Tuning an antibody Fv against a bacterial DUF6194 protein

A tryptophan on a beta strand is the landmark of our site, which it shares with tyrosines, phenylalanines and loops rich in polar residues. The target was a bacterial DUF6194 domain-containing protein, possibly just one domain of it. Every structure and binding effect I describe was predicted by computer, and none was measured.

Here is the target: MAVFLRGVYESEESNLHGDSYFFYDPERKFPFATLLTSNAHDQASDLDRPGVFRLNIGVGSDTYHSMFGQQPPFPRDGGIVNTGHDFTALDQIMPHPVYAAMSWVCVLNPGEATLEAVKRLLAEAYELDVKKHAERKARGGS

And here is the starting antibody Fv: VH: QVQLQESGPGLVAPSQSLSITCTVSGFLLSIHDMNWVRQPPGKGLEWLGMILLLGLAYYNSALKSRLSISKDNSKSQVFLKMNSLHTDDTARYYCARLDGTSLAYWGQGTTLTVSS VL: DIVLTQSPASLSASVGETVTITCRASGNINNYLAWYQQKQGKSPQLLVYYASKLADGVPSRFSGSGSGTQYSLKINSLQPEDFGSYYCQHSYNTLATFGGGTKLEIK

Numbering runs sequentially along each chain. Residues labelled heavy or light are the antibody's, and all others are the target's. Each mutant was made from, and compared with, the best design so far, which I will call the parent sequence.

1. Heavy p.Ser30Arg, in CDR-H1, scored far below the starting design. The serine had rested against target Phe23 and Lys29 and hydrogen-bonded to the backbone of Arg28. With arginine, no reliable binding pose emerged. A long, positive side chain probably fitted poorly in a snug spot beside two basic residues.

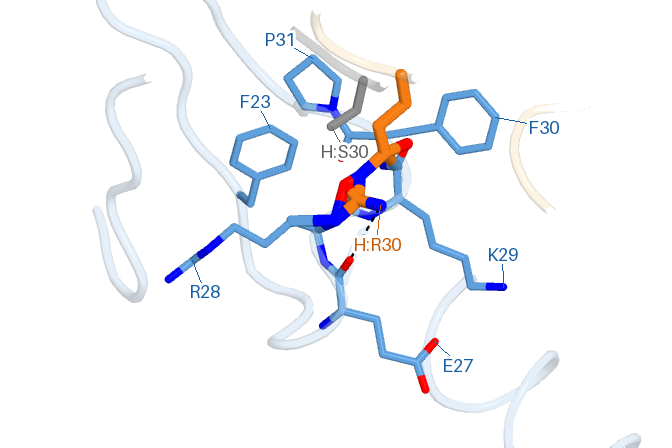
Heavy p.Ser30Arg is shown near target Phe23, Arg28 and Lys29, with the old side chain gray, the new one orange and target residues blue. Throughout, dashed lines are the polar contacts of just the one model drawn; the text counts only contacts that most of the models share.

2. Heavy p.Leu54Met + heavy p.Tyr58His + heavy p.Ala104Lys was predicted to be severely damaging. In CDR-H2, the leucine had nestled against target Pro31, Tyr99 and Trp104, and the tyrosine against Asp77, while the CDR-H3 alanine had no consistent partner. The mutant could not be placed with confidence. Disturbed hydrophobic packing is plausible, but no single swap can be blamed.

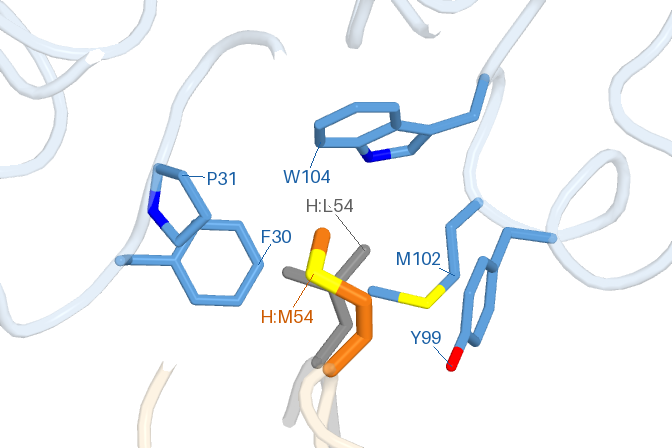
Heavy p.Leu54Met appears among target Pro31, Tyr99, Met102 and Trp104.

3. With heavy p.Ile31Leu + light p.Tyr49Ile + light p.Leu95Tyr, predicted affinity decreased sharply. Heavy Ile31 had contacted target Tyr21 and Phe23, the framework residue light Tyr49 had grazed Leu16, and light Leu95 in CDR-L3 had lain against Asp77 and Gly78. The new complex was too uncertain to reveal which change mattered.

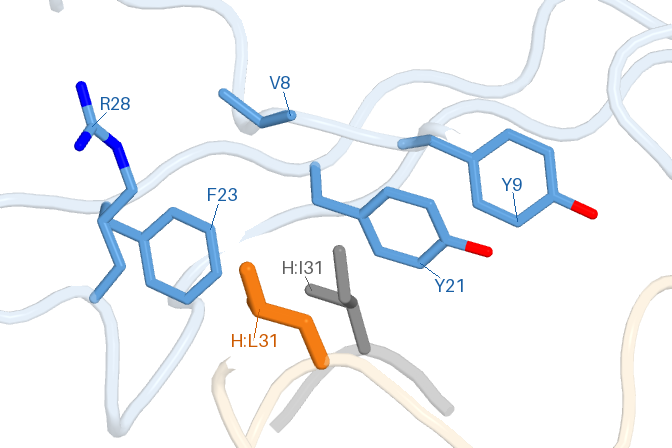
Heavy p.Ile31Leu is overlaid on the parent pose beside target Tyr9, Tyr21 and Phe23.

4. Heavy p.Gly100Ser, in CDR-H3, ranked far better and became the parent sequence. The glycine had only brushed target Ala40, and the serine only brushed Leu16 and His17, so direct contact explains little. Elsewhere, heavy Tyr58 gained contact with Gly78, light Tyr32 hydrogen-bonded to Asn39, and the backbone of light Asn93 bonded to Gln43. Heavy Asp99 also no longer sat near the like charge of Glu13. Serine may have favored a loop shape that seated this particular design better.

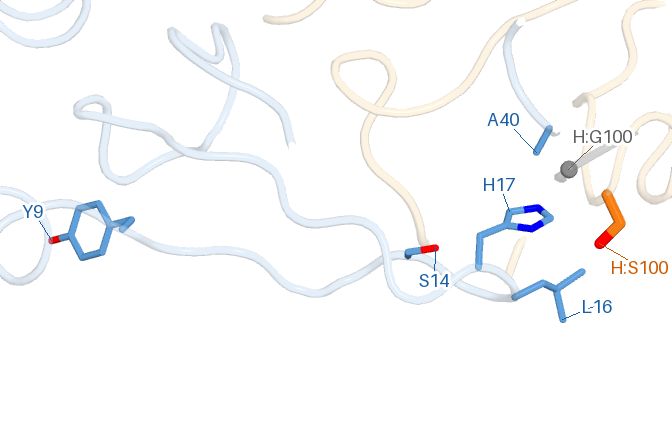
Heavy p.Gly100Ser is drawn with target Leu16, His17 and Ala40.

5. Heavy p.Ser30Asn + heavy p.Asp33Thr, both in CDR-H1, was predicted to impair binding greatly. The serine had engaged target Phe23, Lys29 and the Arg28 backbone, whereas the aspartate had scarcely reached His41. Both replacements were polar, yet no dependable pose resulted, and this mutant alone could not separate their effects.

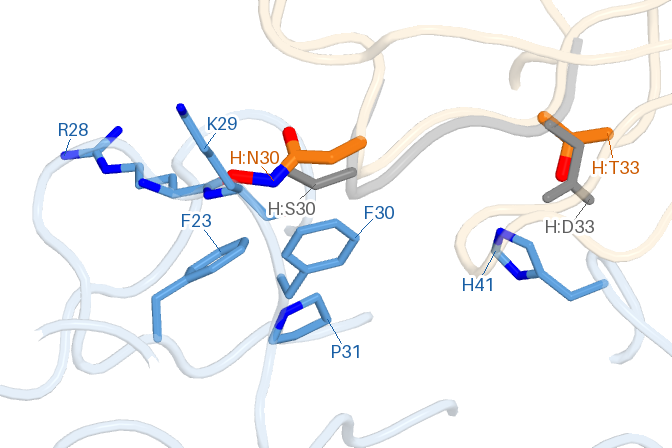
Heavy p.Ser30Asn + heavy p.Asp33Thr is shown with target Phe23, Arg28, Lys29 and His41.

6. Heavy p.Leu28Asn + heavy p.Ile31Asp + heavy p.Tyr58Met ranked far worse. The leucine had leaned on target Arg28, the isoleucine on Glu13, Tyr21 and Phe23, and the tyrosine on Asp77 and Gly78. The mutant's placement was unresolved. An aspartate beside aromatic rings and a glutamate seems unfavorable, although the other swaps may have contributed.

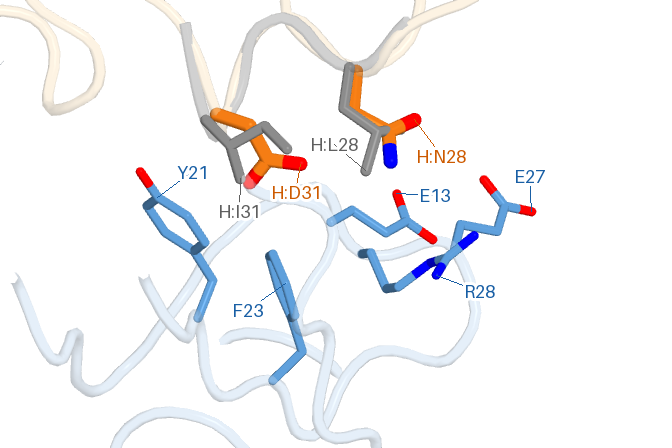
Heavy p.Leu28Asn + heavy p.Ile31Asp is overlaid on the parent pose near target Glu13, Tyr21, Phe23 and Arg28.

7. For heavy p.Leu54Ile + heavy p.Tyr58Trp + heavy p.Thr101Asp, predicted affinity decreased steeply. Heavy Leu54 had met target Pro31, Tyr99 and Trp104, heavy Tyr58 had met Asp77 and Gly78, and heavy Thr101 in CDR-H3 had met Ala40. No convincing complex remained. Altered branching, a larger ring or a new negative charge could each have been responsible.

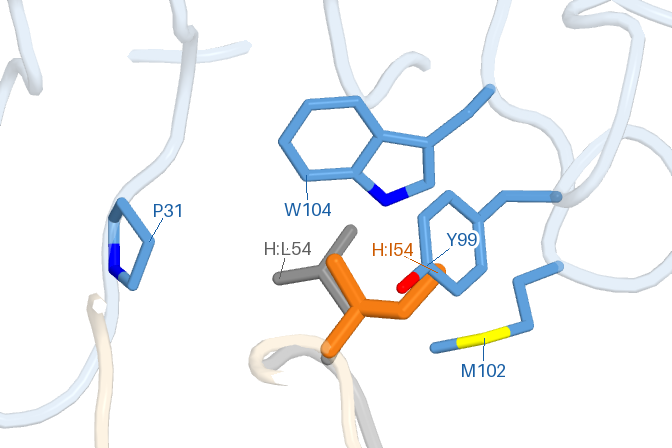
Heavy p.Leu54Ile is superimposed on the parent pose with target Pro31, Tyr99, Met102 and Trp104.

8. Heavy p.Leu56Pro + heavy p.Leu103Thr was predicted to be advantageous, and both swaps were carried forward. The CDR-H2 proline kept the leucine's contacts with target Phe74 and Tyr99. The CDR-H3 threonine skimmed Glu13 and Asn15, where leucine had made no lasting contact. Heavy Ile31, heavy Ser100 and heavy Thr101 gained contacts with Tyr9, Ala40 and Asn15, respectively, while light Thr94 lost its hydrogen bond to the Gly78 backbone. Proline may have stiffened its loop, or threonine may have suited its polar surroundings.

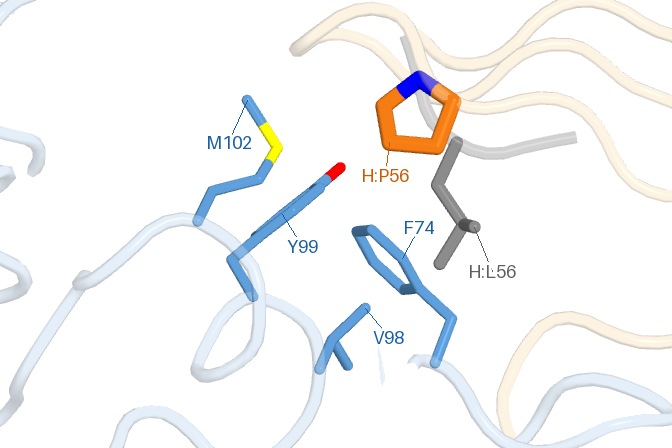
Heavy p.Leu56Pro appears beside target Phe74, Tyr99 and Met102.

9. Light p.Leu95Ser was predicted to be tolerated, ranking about level with the parent sequence, which was retained. By now this CDR-L3 leucine only grazed target Asp77, and serine made no persistent contact. There was apparently little to lose by shortening it.

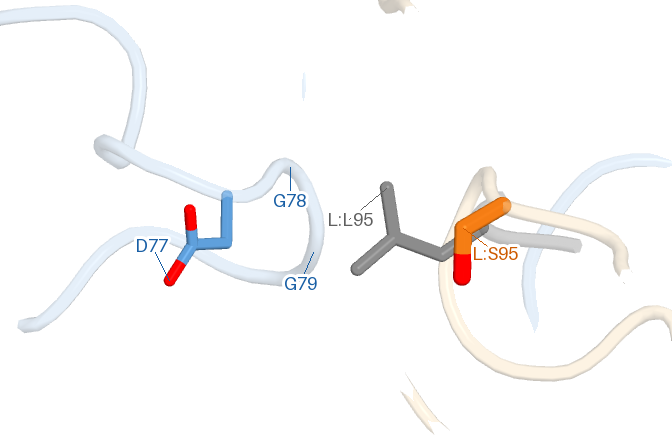
Light p.Leu95Ser is drawn near target Asp77, Gly78 and Gly79.

10. Heavy p.Ser100Gly + light p.Leu95Arg left predicted affinity about the same and was not adopted. Glycine gave up the serine's contact with target Ala40, while arginine, replacing a marginal contact, lay against Asp77 and hydrogen-bonded to its backbone. Heavy Lys64 came near the like charge of Arg76, and heavy Ile31 lost Tyr9. Gains and losses may have cancelled, or the serine may have mattered less in this background.

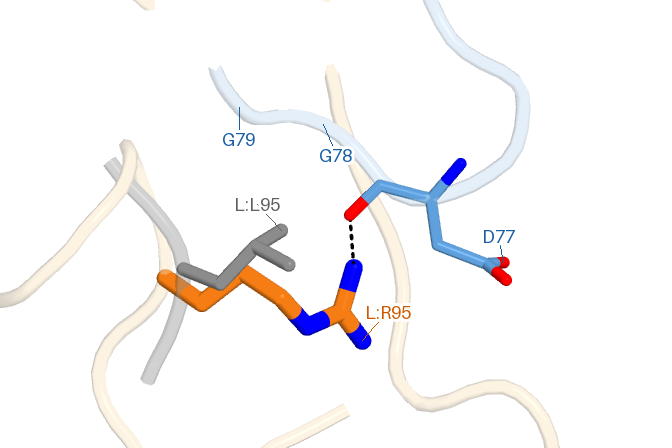
Light p.Leu95Arg is shown beside target Asp77, Gly78 and Gly79.

11. Heavy p.Ile31Thr + heavy p.Ser102Gly + light p.Ser91Arg scored above the parent sequence and replaced it. Heavy Ile31 had contacted target Tyr9 and Tyr21, whereas threonine contacted Tyr21 and Phe23 and bonded to Tyr21 through its own backbone. The CDR-H3 glycine shed a faint contact with Asn15. In CDR-L3, serine had just reached Gln43, but arginine lay against His41 and hydrogen-bonded to its backbone. Heavy Ser100 also gained a bond to the Ala40 backbone, and light Tyr32 one to Asp48, though some contact with Gly78 and Gly79 was lost. The new hydrogen bonds plausibly helped, but no swap was tested alone.

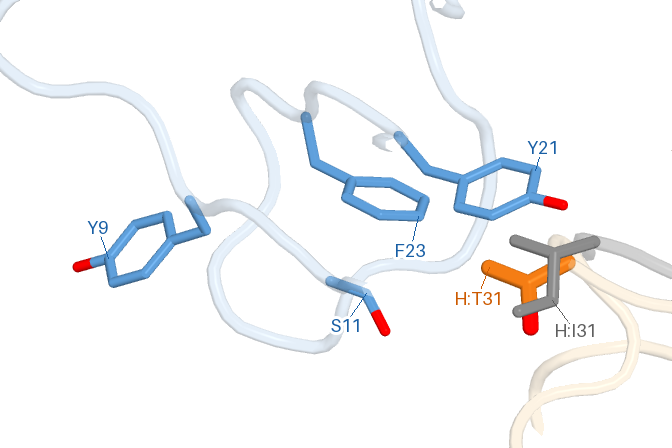
Heavy p.Ile31Thr appears with target Tyr9, Ser11, Tyr21 and Phe23.

12. Heavy p.Asp33Tyr + light p.Arg91Tyr + light p.Leu95Ile was predicted to be highly damaging. The aspartate had sat at the fringe of target His41 and Tyr99, the arginine had held His41, and the leucine had covered Asp77 and Gly78. The mutant gave no trustworthy pose. Two new rings might have crowded His41, and losing the arginine's hydrogen bond may have added to the cost.

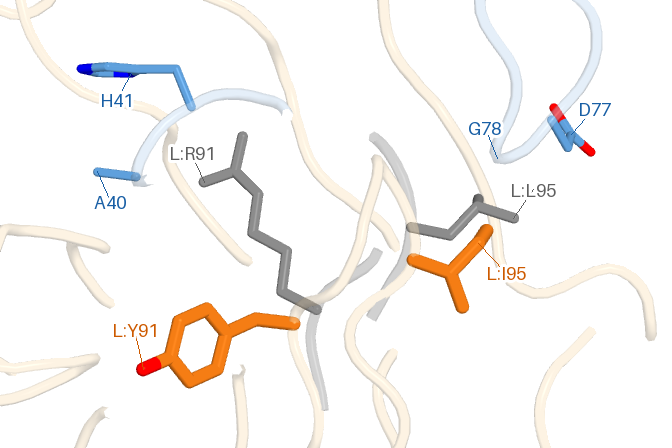
Light p.Arg91Tyr + light p.Leu95Ile is overlaid on the parent pose near target Ala40, His41, Asp77 and Gly78.

13. Heavy p.Ser30Asn, now on its own, ranked far worse. Asparagine kept the contact with target Phe23 and the bond to the Arg28 backbone, but traded packing against Lys29 for a bond to that residue's backbone. Heavy Thr31 exchanged Phe23 for Tyr9, and light Tyr32 lost its bond to Asp48. Together with the arginine mutant, this suggests that small size mattered more here than extra hydrogen bonding.

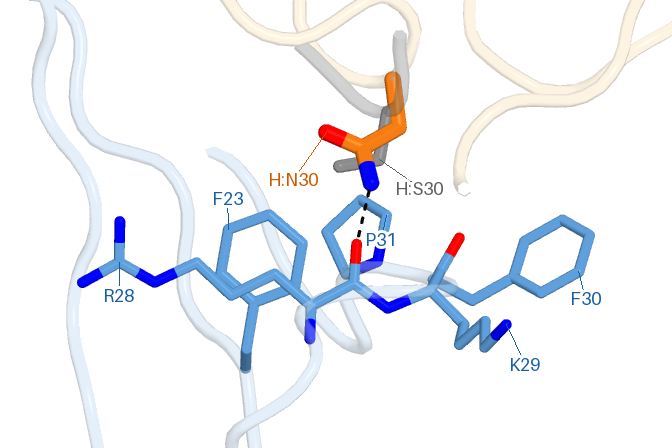
Heavy p.Ser30Asn is drawn among target Phe23, Arg28 and Lys29.

14. Heavy p.Thr101Val scored about level with the parent sequence, so threonine stayed. Threonine had rested on target His17, whereas the similarly shaped valine rested on Asn39 and Ala40, and heavy Thr31 lost Phe23. The hydroxyl at this CDR-H3 position appeared dispensable.

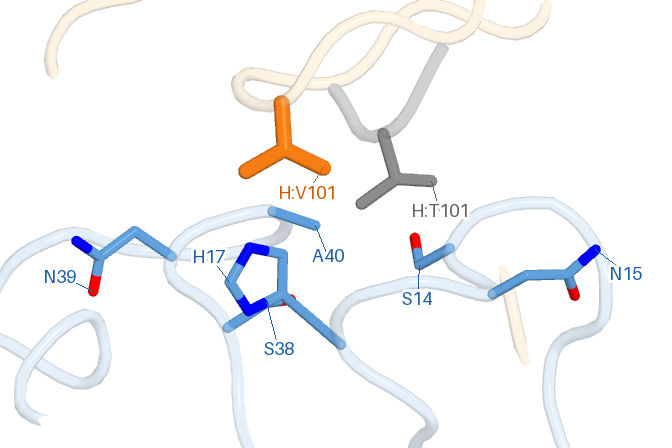
Heavy p.Thr101Val is shown with target His17, Asn39 and Ala40.

15. Heavy p.Leu54Phe + light p.Thr94Lys was predicted to impair binding. Phenylalanine retained the leucine's partners, target Pro31, Tyr99, Met102 and Trp104, and added Phe30. The CDR-L3 lysine still bonded to the Gly78 backbone, using its own backbone, and added a bond to the His41 backbone and packing against Gly78 and Val98. But the pose shifted: heavy Thr31 lost Phe23, heavy Pro56 lost Tyr99, and heavy Ser100 lost its bond to Ala40. The larger side chains may have gained local contacts at the expense of overall fit.

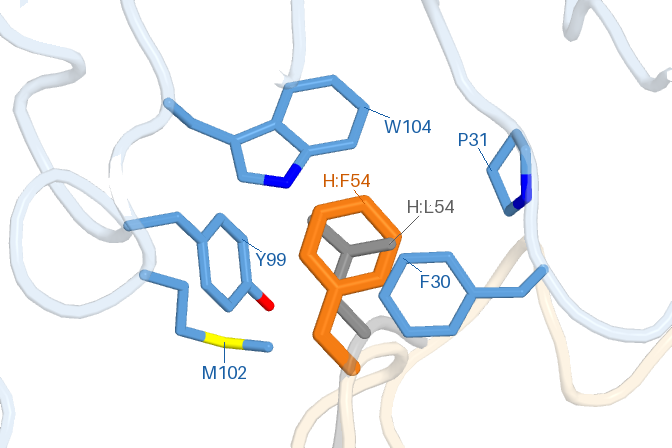
Heavy p.Leu54Phe appears among target Phe30, Pro31, Tyr99, Met102 and Trp104.

16. Light p.Tyr32Gln + light p.Tyr92Ile was predicted to be roughly neutral, and the parent sequence stood. In CDR-L1, glutamine kept contact with target Gln43 but lacked the tyrosine's hydrogen bonds to Asn39 and Asp48. In CDR-L3, packing against Gly78 dwindled to light touches on Gln43 and Gly78. Heavy Leu53 gained His41 and heavy Tyr58 gained Asp77, which may have compensated.

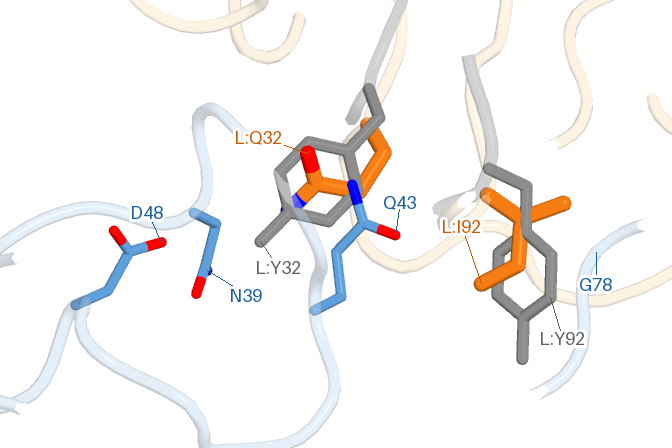
Light p.Tyr32Gln + light p.Tyr92Ile is drawn with target Asn39, Gln43, Asp48 and Gly78.

The best design overall was mutant 11, which ranked far better than the start. It carried heavy p.Ile31Thr + heavy p.Leu56Pro + heavy p.Gly100Ser + heavy p.Ser102Gly + heavy p.Leu103Thr + light p.Ser91Arg, and its interface was predicted with confidence.

Here is its sequence: VH: QVQLQESGPGLVAPSQSLSITCTVSGFLLSTHDMNWVRQPPGKGLEWLGMILLLGPAYYNSALKSRLSISKDNSKSQVFLKMNSLHTDDTARYYCARLDSTGTAYWGQGTTLTVSS VL: DIVLTQSPASLSASVGETVTITCRASGNINNYLAWYQQKQGKSPQLLVYYASKLADGVPSRFSGSGSGTQYSLKINSLQPEDFGSYYCQHRYNTLATFGGGTKLEIK

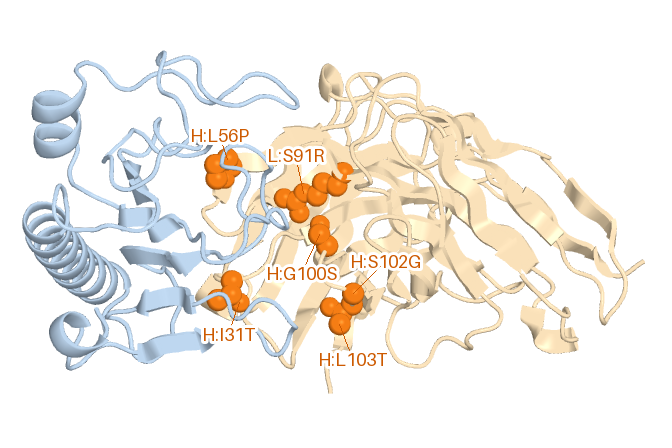
The whole final complex is shown with the target pale blue, the binder pale orange and side chains that differ from the start as orange spheres.

So what did this target want? The predictions favored a small serine at heavy 30, against Phe23 and the Arg28 backbone, and a leucine at heavy 54, on the hydrophobic patch around Tyr99 and Trp104. Serine at heavy 100 gave the only gain traceable to one swap, although its reversal was tolerated alongside another change. Threonine at heavy 31 by Tyr21, proline at heavy 56 by Phe74, and arginine at light 91 by His41 were each favored as part of a combination. In the framework, heavy Lys64 formed a salt bridge with Asp77 but was never varied.

The predictions left some freedom at heavy 101 and light 32, 92 and 95. They argued against larger residues at heavy 30 and, less certainly because swaps came together, against replacing heavy Leu54, putting an acid at heavy 31, or adding rings around His41. Above all, they favored preserving the fit of the whole interface over collecting extra contacts at one position.